# Exploring a minibinder for a bacterial response regulatory domain

The target is a bacterial response regulatory domain-containing protein.

Target sequence: MARKILIVDDEPSITVPLKFLMEQNRFDVMVVHSGEDALTAIEVFEPDLVLLDVMLPAVDGFQVCQSLRENPLRKNLKIVFLSAMTRDLDIAKGNTLGADAYITKPFSNAEVVRQVKDLLSG

Starting binder: PSEEDLKIERFFLEKFEKAVKQRPEGMKDDEPLEVPLGDGVTILSYRETKEAVKAYKELIKKLEKQ

Predicted starting complex, target first:
Amino acid sequence: MARKILIVDDEPSITVPLKFLMEQNRFDVMVVHSGEDALTAIEVFEPDLVLLDVMLPAVDGFQVCQSLRENPLRKNLKIVFLSAMTRDLDIAKGNTLGADAYITKPFSNAEVVRQVKDLLSG
Amino acid sequence: PSEEDLKIERFFLEKFEKAVKQRPEGMKDDEPLEVPLGDGVTILSYRETKEAVKAYKELIKKLEKQ
Repeated sequence: MARKILIVDDEPSITVPLKFLMEQNRFDVMVVHSGEDALTAIEVFEPDLVLLDVMLPAVDGFQVCQSLRENPLRKNLKIVFLSAMTRDLDIAKGNTLGADAYITKPFSNAEVVRQVKDLLSG
Repeated sequence: PSEEDLKIERFFLEKFEKAVKQRPEGMKDDEPLEVPLGDGVTILSYRETKEAVKAYKELIKKLEKQ
């Protein structure tokens, strides 16, 4: 069965091209637009990897990541931030919370797909 | 970035630009616009599609400088 990718971002200019390119690369993709929906989708969809925007309304991406890492059933879930927040302190916070990678916007869709493949190949 | 990477990003720009150009006359910013992509169609608002065009132009310009 195809590996499962959850994309959490409320910008169609981000989610539409990524979903399309991920599906062309044989991934099964679900997209949600909020941190609350992300937490629900993770239980229902059971993704292998989450591409997680930090700047989300109400429950932000850092809070989602923290919640996921506090659950031992999700220790193998790959978490990759996609964020416009580029300061060293923001990147360090993502790493401290247990993210597997931090990708800054703007990014190449092709490069994101390659990073996802690398993280899931091990 | 490889030339193949740039080709991919230009593909997305072309799809968004074409959708904006071919939009119905008088379309309001919050109205849905069909963007053909591969064998399917995705739906974005006219505003979101215009923003995607701008974002992709900036992305491609950045990648070309690398």

All structures here are predicted, and every effect comes from comparing computed interfaces rather than from measurement.

## Mutant 1

What does E to D at position 9, in the binder's first helix, do to the starting design?

Prediction: It raises predicted affinity and is carried forward. Like glutamate, aspartate hydrogen-bonds to the side chain and backbone of target N109, though here it only rests against target S108. Binder F12 gains target L21 and binder Y56 gains target S13, while binder F11 loses its packing on target F20. The shorter acid may let the binder settle closer.

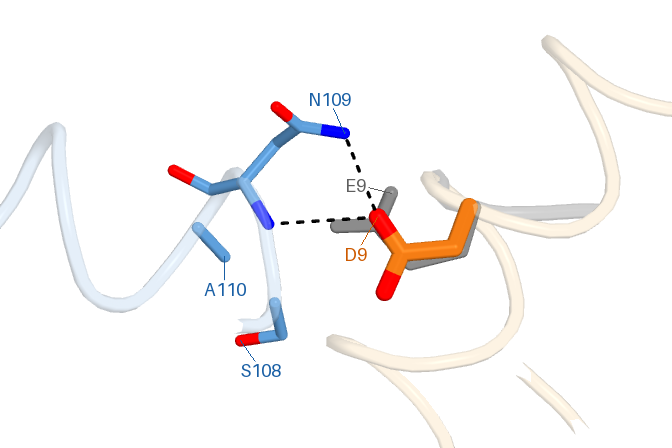
E (gray) to D (orange) at position 9, with target S108, N109 and A110 (blue). Each close-up shows one of several predicted models, with close polar atoms joined by dashes; some don't hold up in repeat predictions, and the text doesn't count them.

## Mutant 2

What follows from G to K at position 40 and T to V at position 42, both in the second strand?

Prediction: The mutant outperforms the best design so far in silico, and both replacements stay. Glycine has no lasting partner, whereas lysine forms a salt bridge with target E23. Valine rests against target V16, which threonine only grazes. Charge pairing and nonpolar packing could each contribute.

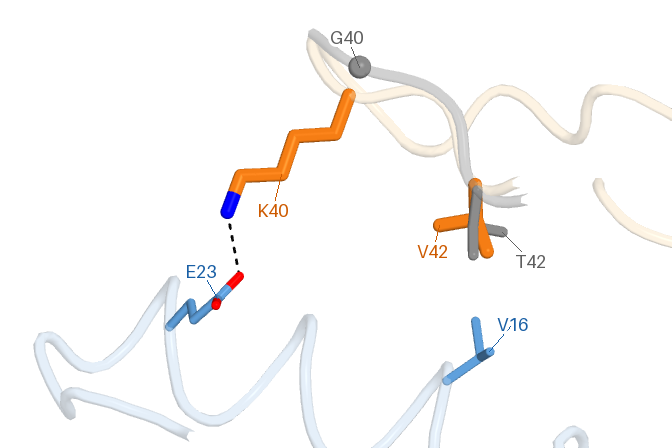
G to K at position 40 and T to V at position 42, with target V16 and E23.

## Mutant 3

How does K to H at position 40 fare?

Prediction: Predicted affinity falls, so lysine remains. The salt bridge to target E23 disappears, and binder D9 stops packing against target S108. Histidine, shorter and mostly uncharged, is probably a poor partner for the glutamate.

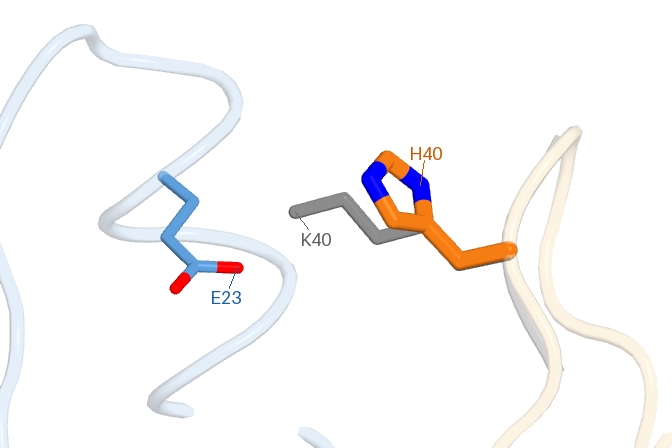
K to H at position 40, with target E23.

## Mutant 4

What if the first helix takes D to S at position 5 and F to E at position 16?

Prediction: Predicted affinity falls sharply, and neither replacement is kept. Binder D5 ordinarily touches target A110 and pairs with R114, while binder F16 covers target V16 and P17. The mutant cannot be placed reliably. Removing a salt bridge, putting charge against a nonpolar patch, or both could be responsible.

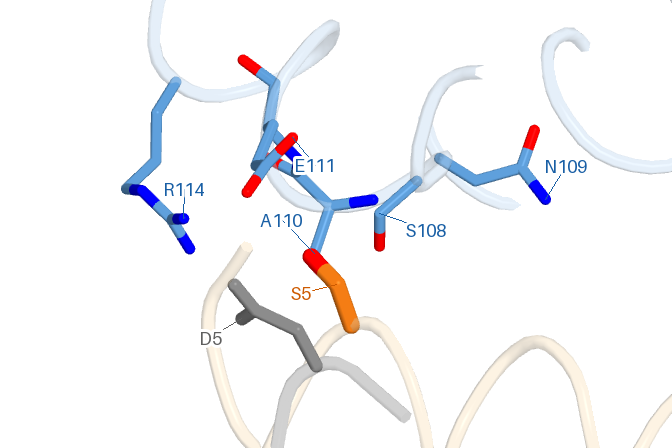
D to S at position 5, overlaid on the earlier pose, with target A110, E111 and R114.

## Mutant 5

What is the effect of L to F at position 37, in the first strand?

Prediction: This mutant underperforms in silico and is set aside. The ring keeps leucine's contact with target F20 and adds V16, but binder F12 loses target L21. The extra bulk may disturb neighboring packing, even though binder P1 now reaches target S108.

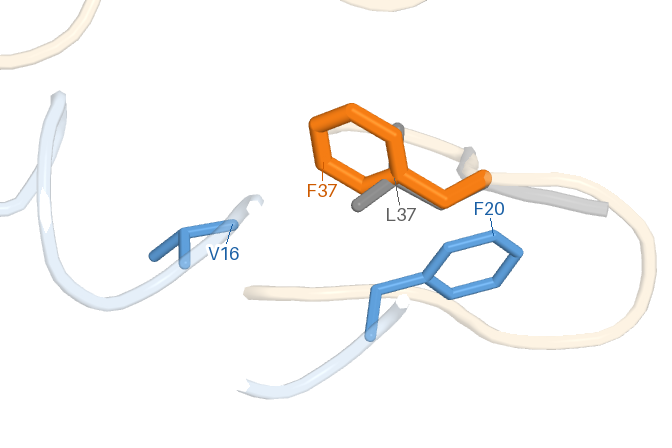
L to F at position 37, with target V16 and F20.

## Mutant 6

Does L to N at position 59, in the second helix, matter?

Prediction: Computed affinity drops steeply, so leucine stays. Both side chains touch target P106, so the contacts alone do not explain the result. A polar amide may suit the proline ring less well than a hydrocarbon does.

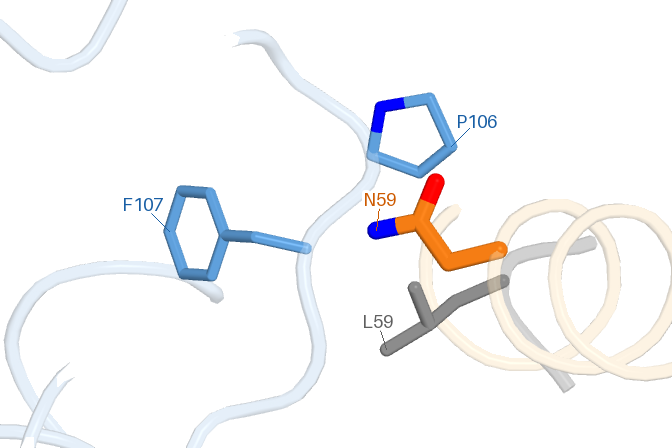
L to N at position 59, with target P106 and F107.

## Mutant 7

What happens with F to H at position 12, in the first helix?

Prediction: The mutant badly underperforms in silico and is dropped. Phenylalanine lies against target P17, F20 and L21, whereas histidine yields no dependable binding arrangement. This nonpolar patch probably favors the particular shape and oily surface of a phenyl ring.

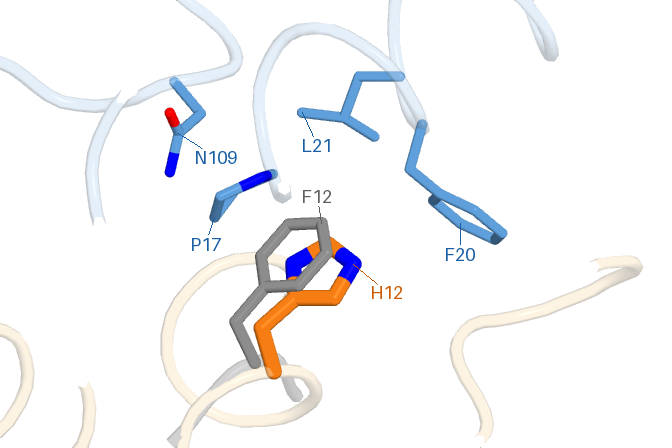
F to H at position 12, overlaid on the earlier pose, with target P17, F20, L21 and N109.

## Mutant 8

How about A to Q at position 52, in the second helix?

Prediction: A large fall in predicted affinity rules it out. Alanine sits against target S13, and with glutamine the binder's placement becomes uncertain. There may be too little room for a long side chain.

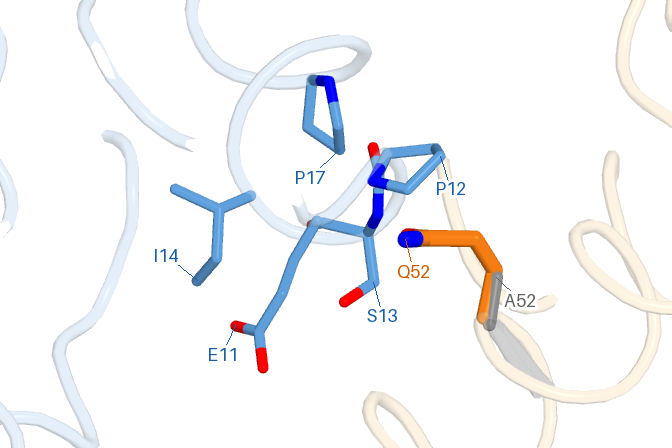
A to Q at position 52, overlaid on the earlier pose, with target P12, S13 and P17.

## Mutant 9

Where does I to Q at position 8, in the first helix, lead?

Prediction: Modelled affinity falls, and isoleucine is retained. Either residue touches target L21, so the likely difference is chemical: glutamine offers that leucine a less hydrophobic partner.

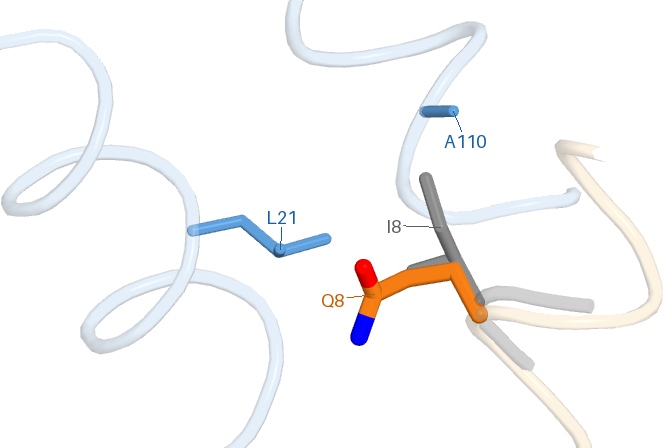
I to Q at position 8, with target L21 and A110.

## Mutant 10

What comes of pairing F to A at position 11, in the first helix, with V to F at position 42?

Prediction: The pair underperforms the best design so far in silico and is discarded. Alanine gives up a faint contact with target F20. Binder F42 keeps valine's contact with target V16 and adds K19 and F20, yet binder I8 and F12 both lose target L21. Either replacement might shift the first helix away from that leucine.

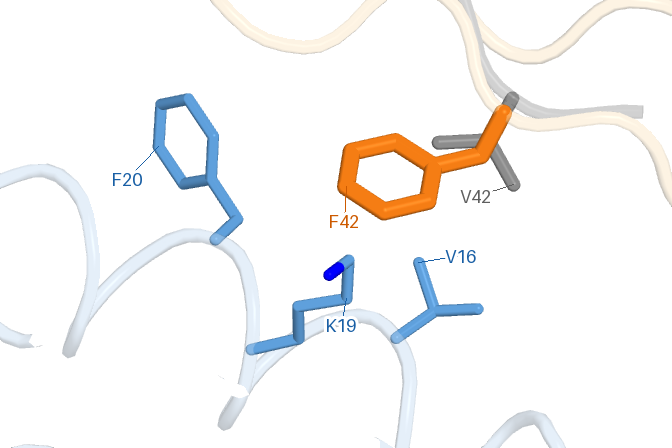
V to F at position 42, with target V16, K19 and F20.

## Mutant 11

What does D to E at position 5 change?

Prediction: Predicted affinity falls a long way, so aspartate stays. Glutamate preserves the packing against target A110 and the salt bridge with R114, and it avoids the nearby negative charge of target E111. These contacts leave the loss unexplained.

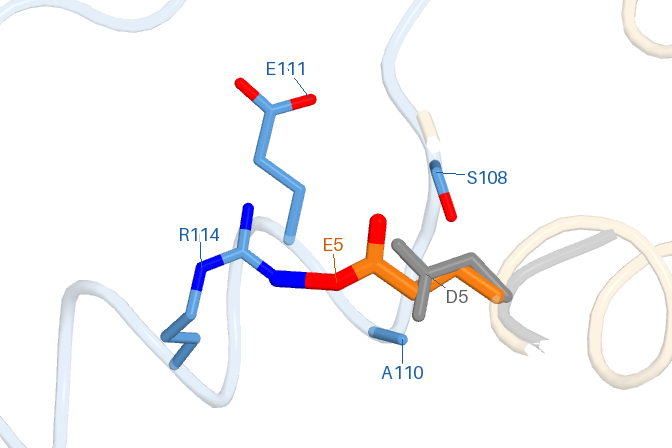
D to E at position 5, with target S108, A110, E111 and R114.

## Mutant 12

How does the design respond to L to H at position 44, in the second strand?

Prediction: It underperforms by a wide margin in silico, and leucine remains. Leucine leans on target P12, while the histidine mutant finds no reliable position on the target. The proline probably needs a nonpolar neighbor.

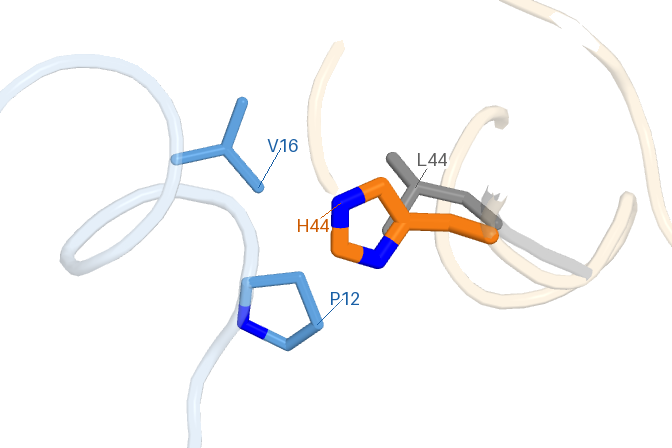
L to H at position 44, overlaid on the earlier pose, with target P12 and V16.

## Mutant 13

What results from D to W at position 9 together with L to M at position 59?

Prediction: Computed affinity falls heavily, and both are left behind. Tryptophan touches target N109 but lacks the hydrogen bonds that aspartate makes to target S108 and N109 in the best design so far. Binder D5 moves toward those residues, abandoning target A110 and R114. Methionine, like leucine, touches target P106. The disrupted polar network is a plausible cause, though the replacements are not tested separately.

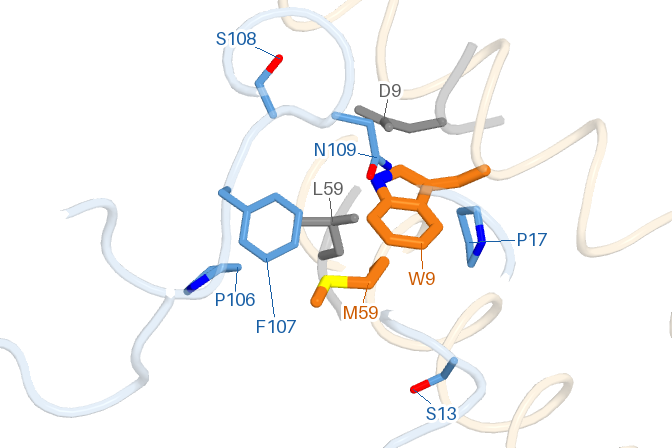
D to W at position 9 and L to M at position 59, with target P106, S108 and N109.

## Mutant 14

What if the second helix takes A to S at position 52 and Y to F at position 56?

Prediction: Predicted affinity rises, and both replacements are carried forward. Serine is small and, like alanine, touches target S13. Phenylalanine keeps tyrosine's packing against target S13 and P17 without its hydrogen bond to N109. Binder F11 regains target F20, while binder D9 and F16 lose packing on target S108 and P17, respectively. The hydrogen bond appears dispensable, but these exchanges do not clearly explain the gain.

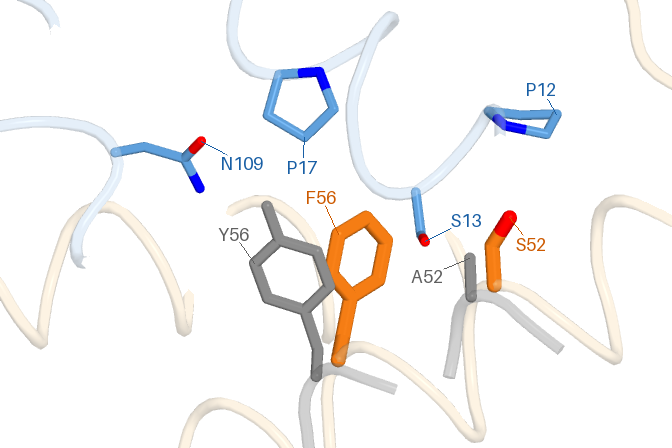
A to S at position 52 and Y to F at position 56, with target P12, S13, P17 and N109.

## Mutant 15

How does F to E at position 12 compare?

Prediction: It greatly underperforms the best design so far in silico and is not adopted. Phenylalanine's contacts with target P17, F20 and L21 give way to an uncertain complex. Burying a charge against these residues is probably costly.

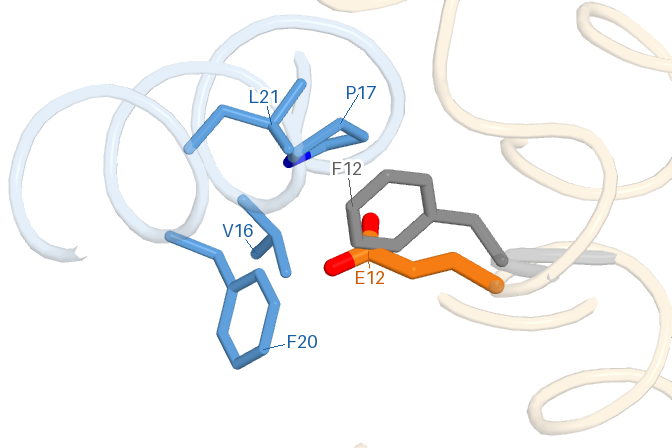
F to E at position 12, overlaid on the earlier pose, with target V16, P17, F20 and L21.

## Mutant 16

What does F to W at position 12 do?

Prediction: Predicted affinity plunges, so phenylalanine stays against target P17, F20 and L21. No trustworthy placement emerges with tryptophan. Aromatic character alone seems insufficient, and the larger ring may not fit.

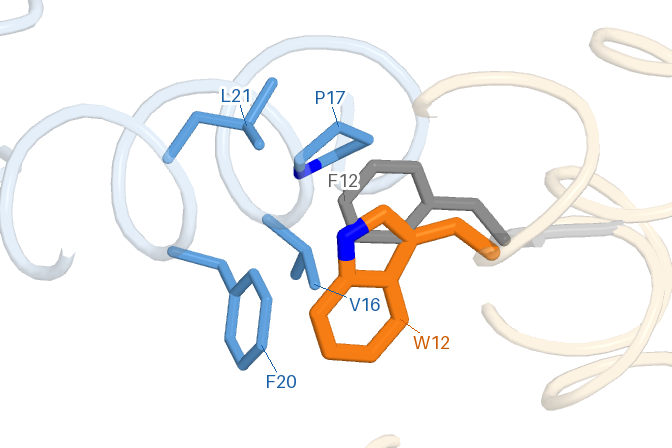
F to W at position 12, overlaid on the earlier pose, with target V16, P17, F20 and L21.

## Which design comes out best?

Mutant 14 does, far outperforming the starting design in silico with a confidently predicted interface. Its new residues are D9, K40, V42, S52 and F56.

Final binder: PSEEDLKIDRFFLEKFEKAVKQRPEGMKDDEPLEVPLGDKVVILSYRETKESVKAFKELIKKLEKQ

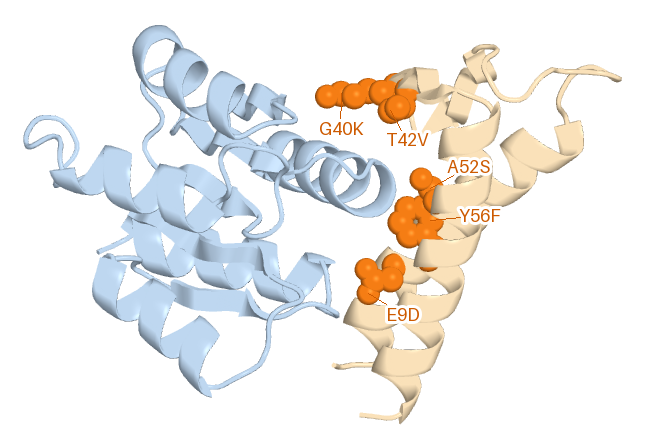
The final complex, with the target pale blue, the binder pale orange and side chains that differ from the start as orange spheres.

## What does this target want from a binder?

The predictions favor closely fitted nonpolar side chains along the target's helical stretch from P12 to L21. Binder F12 is central, covering target P17, F20 and L21. Around it, binder I8, L37 and L44 meet target L21, F20 and P12, respectively, and binder L59 covers target P106 in a loop. Binder F16 and V42 against target V16, and binder F56 against target S13 and P17, fit this pattern, though they are tested only in paired replacements. Position 52 appears to need a small side chain.

The favored polar contacts are binder D9 hydrogen-bonding to target N109, binder D5 pairing with target R114, and binder K40 pairing with target E23. At positions 5 and 9, aspartate is preferred to glutamate.

The predictions argue against polar or charged replacements at the nonpolar contacts, and against extra bulk at positions 12, 37 and 52, and possibly 9 and 42. Touching more target residues does not by itself raise predicted affinity.